# Antibody Fv variants against a HypC family chaperone

The target is a HypC/HybG/HupF family hydrogenase formation chaperone from Pseudomonadota.

Target sequence: MCLGVPMKIVSLHGERAFAEALGVRREIGLSLLPQPWPDPGDYVMVHVGYAIERVDATLAEESHTLWQAMEAGRDA

Starting Fv, numbered sequentially along its heavy (H:) and light (L:) chains: VH: QVQLVQSGAEVKKPGASVKVSCKASGYTEEIYLIHWVRQAPGQGLEWMGRIIVVFDTKKYAPRLQDRVTMTRDTSTSTVYMELSSLRSEDTAVYYCAREDLESSLYWGQGTTVTVSS VL: DVVMTQSPLSLPVTLGQPASISCKSSQSVQFGEDTNYVNWFQQRPGQSPRRLIYEASNRDSGVPDRFSGSGSGTDFTLKISRVEAEDVGVYYCMQDLQLPHTFGQGTRLEIK

Every structure and binding outcome described here is a computed prediction, not a measurement.

1. The first candidate has glycine in place of H:Ser103, a CDR-H3 residue with no stable hold on the target. No effect on affinity is expected, and the starting design remains the current lead. Glycine makes no lasting contact either, and H:Phe55 loses touch with target Ile52. The serine side chain appears dispensable.

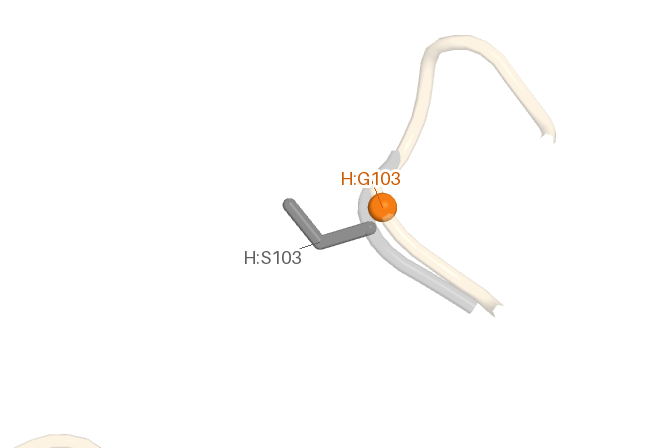
Glycine (orange) in place of H:Ser103 (gray), with no target residue (blue in other close-ups) near enough to draw. The close-ups each come from a single predicted structure, whose polar contacts are dashed; a bond that most other predictions lack is treated as absent in the text.

2. This candidate has arginine in place of H:Phe55 in CDR-H2 and phenylalanine in place of L:Leu99 in CDR-L3. H:Phe55 lies against target Leu32 and Ile52, and L:Leu99 against target Glu15 and Trp37. In predicted binding, the variant is severely impaired. It cannot be placed reliably on the target. A charge on a hydrophobic patch or crowding by the new ring could be responsible.

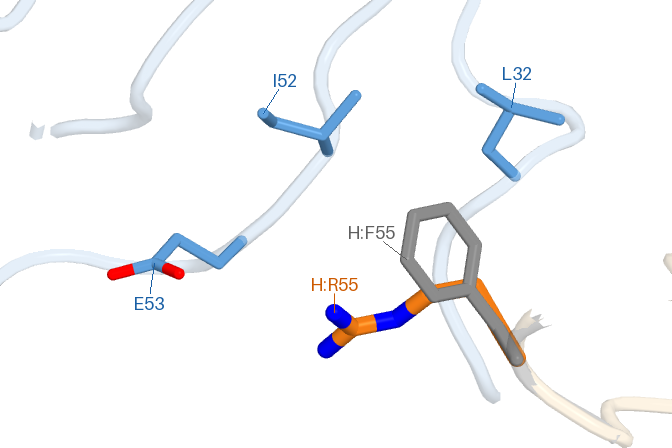
Arginine in place of H:Phe55, overlaid on the earlier design's pose, with target Leu32, Ile52 and Glu53.

3. Arginine stands in place of L:Tyr37, a CDR-L1 residue that hydrogen-bonds to target Arg16 and Glu27 and rests against the former. The mutation is predicted to strongly disfavor binding. No dependable binding mode emerges. Arginine might pair with the glutamate, but it removes the ring and probably brings like charges together.

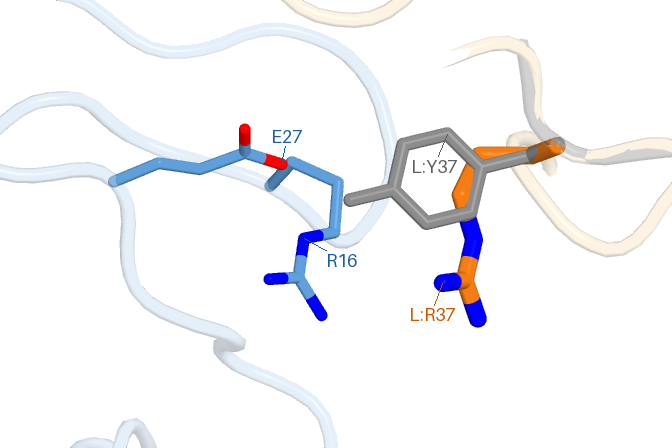
Arginine in place of L:Tyr37, overlaid on the earlier design's pose, with target Arg16 and Glu27.

4. CDR-L1 receives tryptophan in place of both L:Gly32, which grazes target Phe18, and L:Tyr37, the partner of target Arg16 and Glu27. Modelled affinity is lower than that of the current lead. The new contacts are uncertain. Like arginine, tryptophan lacks the tyrosine hydroxyl, although added bulk at L:32 may also matter.

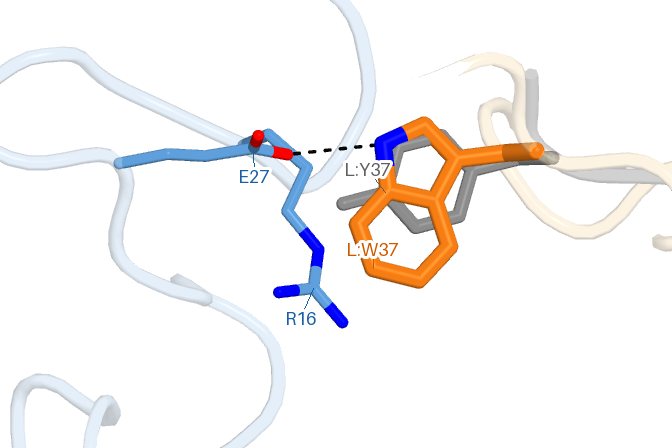
Tryptophan in place of L:Tyr37, with target Arg16 and Glu27.

5. Next comes valine in place of H:Thr57, which sits against target Pro34 from CDR-H2. The prediction is enhanced binding, and this candidate becomes the current lead. Valine keeps the proline contact, while H:Lys59 gains a hydrogen bond to target Gln35. Exchanging a hydroxyl for a methyl preserves shape and probably suits the nonpolar proline ring better.

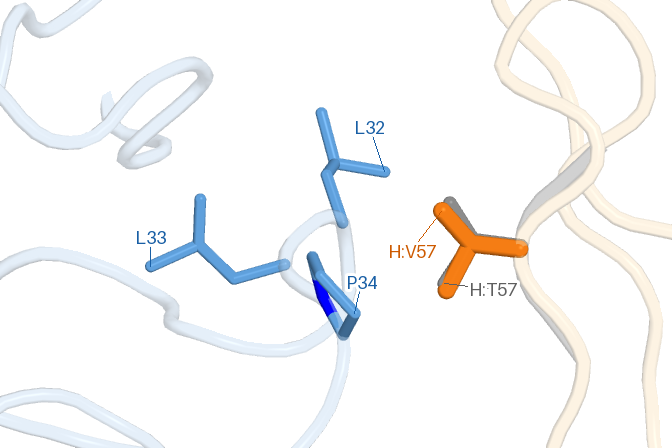
Valine in place of H:Thr57, with target Leu32, Leu33 and Pro34.

6. Phenylalanine in place of H:Ile31 in CDR-H1 accompanies valine in place of L:Leu97 in CDR-L3. The isoleucine touches target Leu32; the leucine lies along target His13 and Arg16 and shares a backbone-to-backbone hydrogen bond with target Glu15. Set against the current lead, this is a far weaker predicted binder. Its position on the target is unresolved, and either change of shape could spoil the fit.

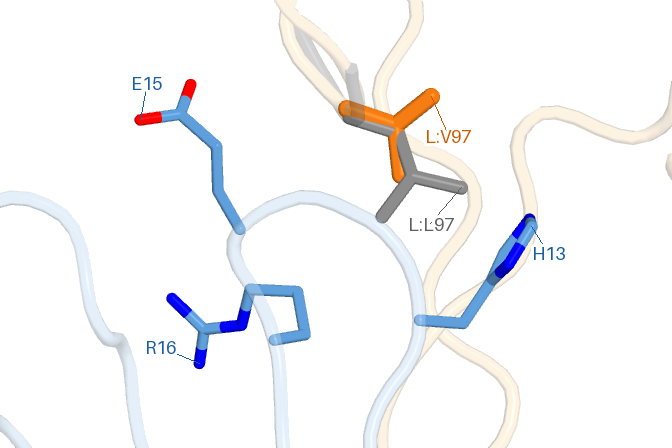
Valine in place of L:Leu97, overlaid on the earlier design's pose, with target His13, Glu15 and Arg16.

7. Threonine in place of L:Leu97 alters only the residue meeting target His13, Glu15 and Arg16. The expected effect on affinity is highly detrimental. No trustworthy complex results. Threonine, like valine, is shorter than leucine and branches beside the backbone, so it may lose packing and disturb the main-chain hydrogen bond.

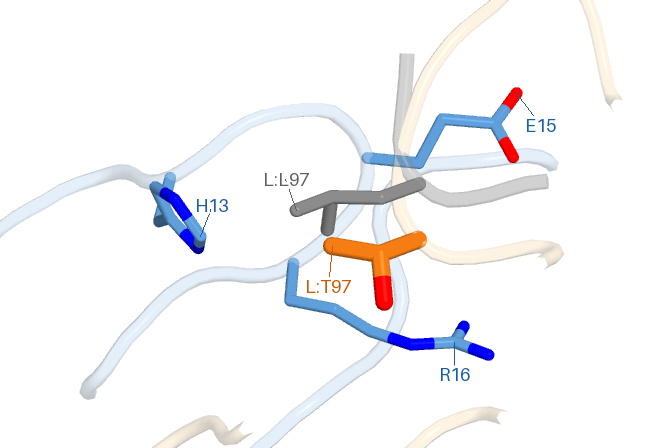
Threonine in place of L:Leu97, with target His13, Glu15 and Arg16.

8. This candidate carries histidine in place of H:Ser103, which has no regular target partner, and alanine in place of L:Leu99, which contacts target Glu15 and Trp37. Predicted binding is improved, and both mutations enter the current lead. Histidine finds no stable partner, alanine only brushes Glu15, and the hydrogen bonds from H:Lys59 to target Gln35 and from L:Gln98 to target His13 disappear. These contacts do not explain the gain, and neither mutation can be credited alone.

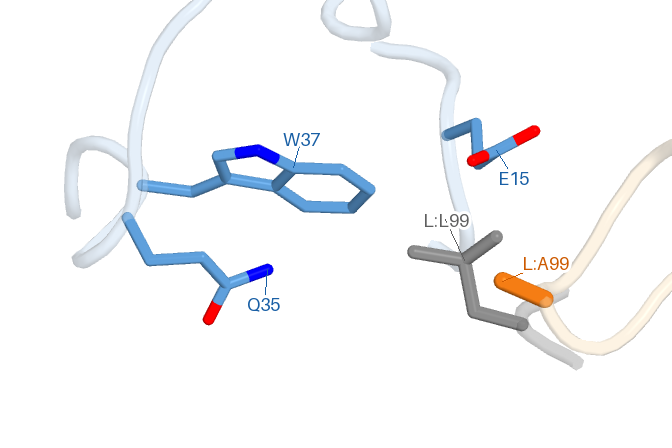
Alanine in place of L:Leu99, with target Glu15, Gln35 and Trp37.

9. Alanine stands in place of H:Glu102, a CDR-H3 residue that leans on target Val48 in the current lead. The mutation is computed to disfavor binding. Alanine does not maintain the contact, suggesting that glutamate's methylene groups supply useful packing despite its charged tip.

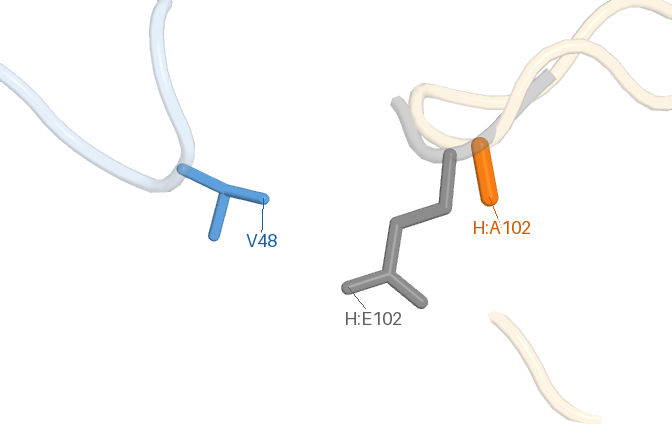
Alanine in place of H:Glu102, with target Val48.

10. Phenylalanine appears in place of both H:Leu101 in CDR-H3 and L:Ser28 in CDR-L1. The leucine nestles among target Leu32, Val48 and Tyr50, whereas the serine has no persistent contact. Modelled affinity is much lower than that of the current lead. The bound arrangement is uncertain. A rigid ring fitting poorly at H:101 is the likelier cause, though the mutations are not separated.

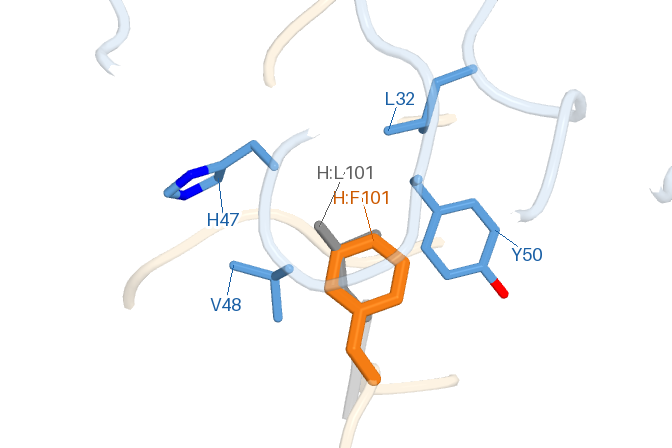
Phenylalanine in place of H:Leu101, with target Leu32, His47, Val48 and Tyr50.

11. Here the mutation is tyrosine in place of L:Leu97, the neighbor of target His13, Glu15 and Arg16. The prediction is sharply reduced binding, with no reliable placement of the Fv. Since both a larger ring and a shorter branched side chain fare badly, the site seems to select leucine's particular size and shape.

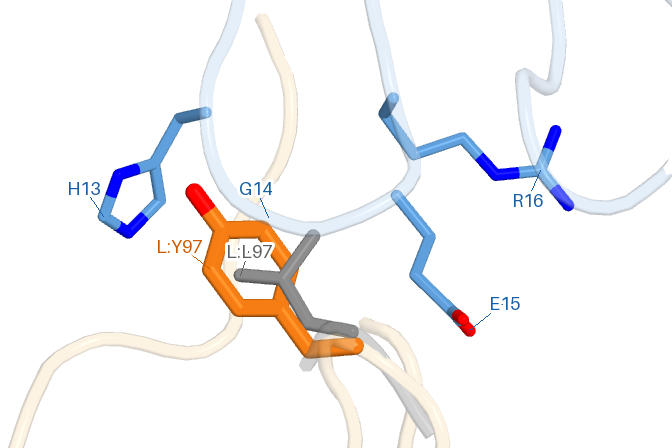
Tyrosine in place of L:Leu97, overlaid on the earlier design's pose, with target His13, Gly14, Glu15 and Arg16.

12. Valine in place of H:Leu33, a CDR-H1 contact of target Leu32, is paired with histidine in place of L:Ala99, which skims target Glu15. Beside the current lead, this is expected to be a much weaker binder. Its contacts cannot be assigned. Valine may fall short of its partner, histidine may crowd its surroundings, or both.

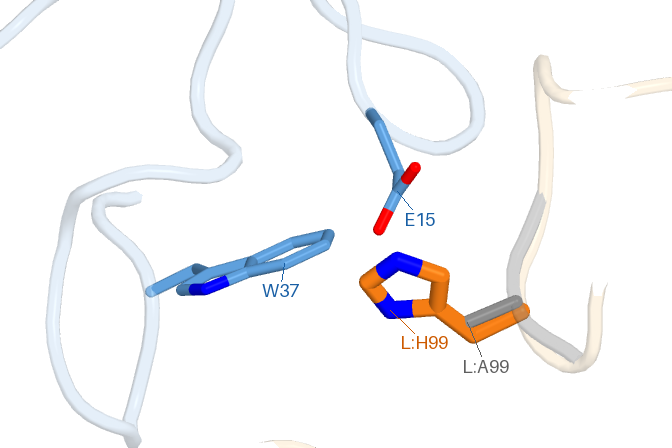
Histidine in place of L:Ala99, overlaid on the earlier design's pose, with target Glu15 and Trp37.

13. Methionine in place of H:Leu101 changes the side chain facing target Leu32, Val48 and Tyr50. The computed effect on affinity is severely detrimental, and the complex is poorly defined. Methionine and phenylalanine are both nonpolar, so hydrophobicity seems insufficient here without leucine's compact, forked shape.

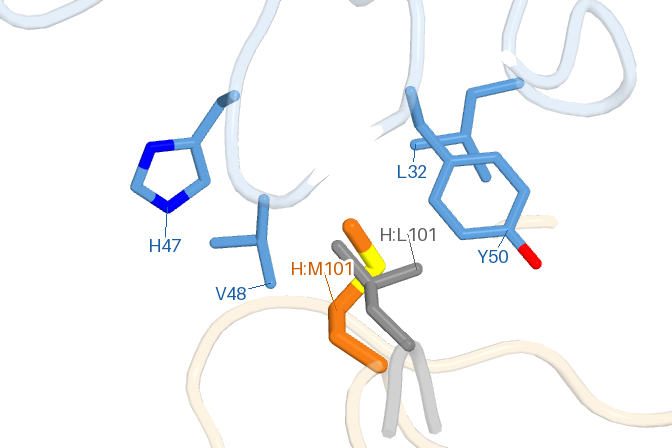
Methionine in place of H:Leu101, with target Leu32, His47, Val48 and Tyr50.

14. This candidate has tyrosine in place of H:Leu33, which presses against target Leu32. Predicted binding is greatly impaired. No convincing orientation is found. A long ring with a polar tip probably fits badly among the aliphatic side chains gathered at this spot.

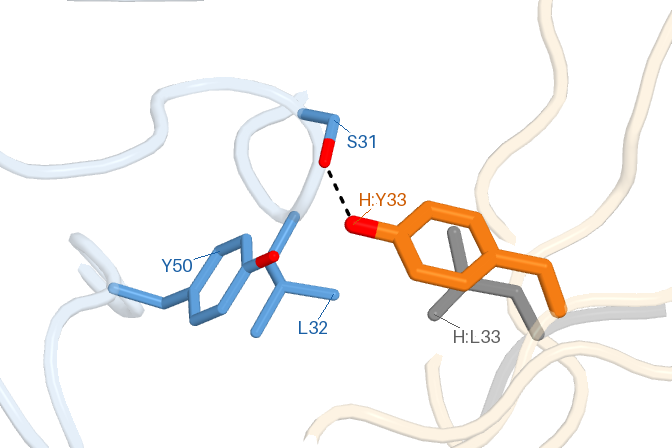
Tyrosine in place of H:Leu33, with target Ser31, Leu32 and Tyr50.

15. CDR-H2 takes valine in place of H:Ile52, another contact of target Leu32. The mutation is predicted to favor binding and joins the current lead. Valine touches the same residue, so the contacts alone do not explain the gain. Removing one carbon may ease crowding while keeping a branched, nonpolar surface.

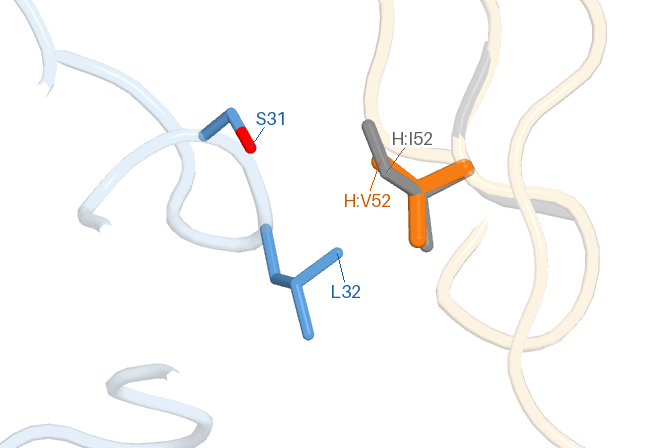
Valine in place of H:Ile52, with target Ser31 and Leu32.

16. Serine in place of H:Lys59 in CDR-H2 comes with valine in place of L:Phe31 in CDR-L1. In the current lead, the lysine touches target Gln35 and again hydrogen-bonds to it, while the phenylalanine covers target Leu12, His13, Arg16, Ala17, Phe18 and Glu27. Modelled affinity is about the same, and neither mutation is kept. Serine lets go of Gln35, and valine retains the ring's partners except Leu12 and Ala17. L:Leu97 trades target His13 for Gly14, and L:Thr35 loses its hydrogen bond to target Glu27. The lost contacts may contribute little, or opposing effects may cancel.

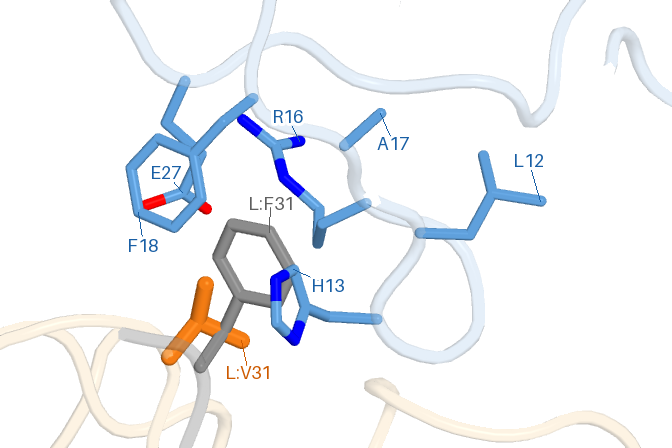
Valine in place of L:Phe31, with target Leu12, His13, Arg16, Ala17, Phe18 and Glu27.

The best design is candidate 15, predicted to bind far better than the start and with a confidently modelled interface. It carries valine in place of both H:Ile52 and H:Thr57, histidine in place of H:Ser103, and alanine in place of L:Leu99.

Final sequence: VH: QVQLVQSGAEVKKPGASVKVSCKASGYTEEIYLIHWVRQAPGQGLEWMGRIVVVFDVKKYAPRLQDRVTMTRDTSTSTVYMELSSLRSEDTAVYYCAREDLEHSLYWGQGTTVTVSS VL: DVVMTQSPLSLPVTLGQPASISCKSSQSVQFGEDTNYVNWFQQRPGQSPRRLIYEASNRDSGVPDRFSGSGSGTDFTLKISRVEAEDVGVYYCMQDLQAPHTFGQGTRLEIK

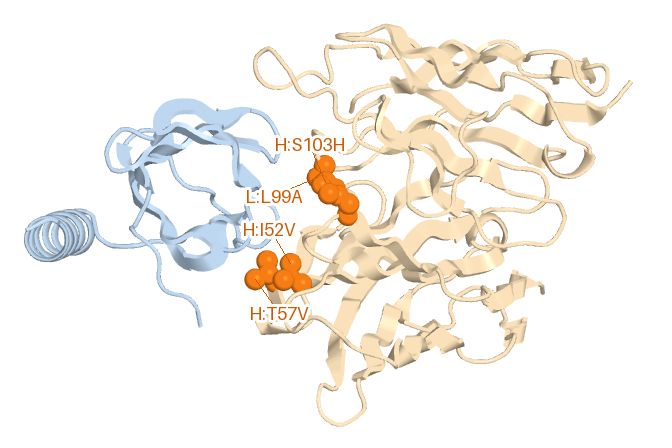
The final complex, with the target pale blue, the binder pale orange and side chains that differ from the start as orange spheres.

The predictions favor closely sized nonpolar side chains around target Leu32, which is met by H:Ile31, H:Leu33, H:Val52, H:Phe55 and H:Leu101. Leucine is preferred at H:33 and H:101, and valine at H:52. Alongside, valine at H:57 suits target Pro34, and glutamate at H:102 has the reach for target Val48.

Against the polar surface of target Glu15, Arg16 and Glu27, the predictions favor tyrosine at L:37 for packing and hydrogen bonds, and leucine at L:97 for packing beside a backbone bond. Target Glu15 also receives a salt bridge from H:Arg50 and a hydrogen bond from L:His101, neither tested by mutation. H:103 appears permissive, as do H:59 and L:31 when changed together. Alanine at L:99 is supported only in combination with histidine at H:103.

The clearest things to avoid, by these predictions, are arginine at L:37, tyrosine at H:33 or L:97, shortening at L:97 or H:102, and even a seemingly conservative methionine at H:101.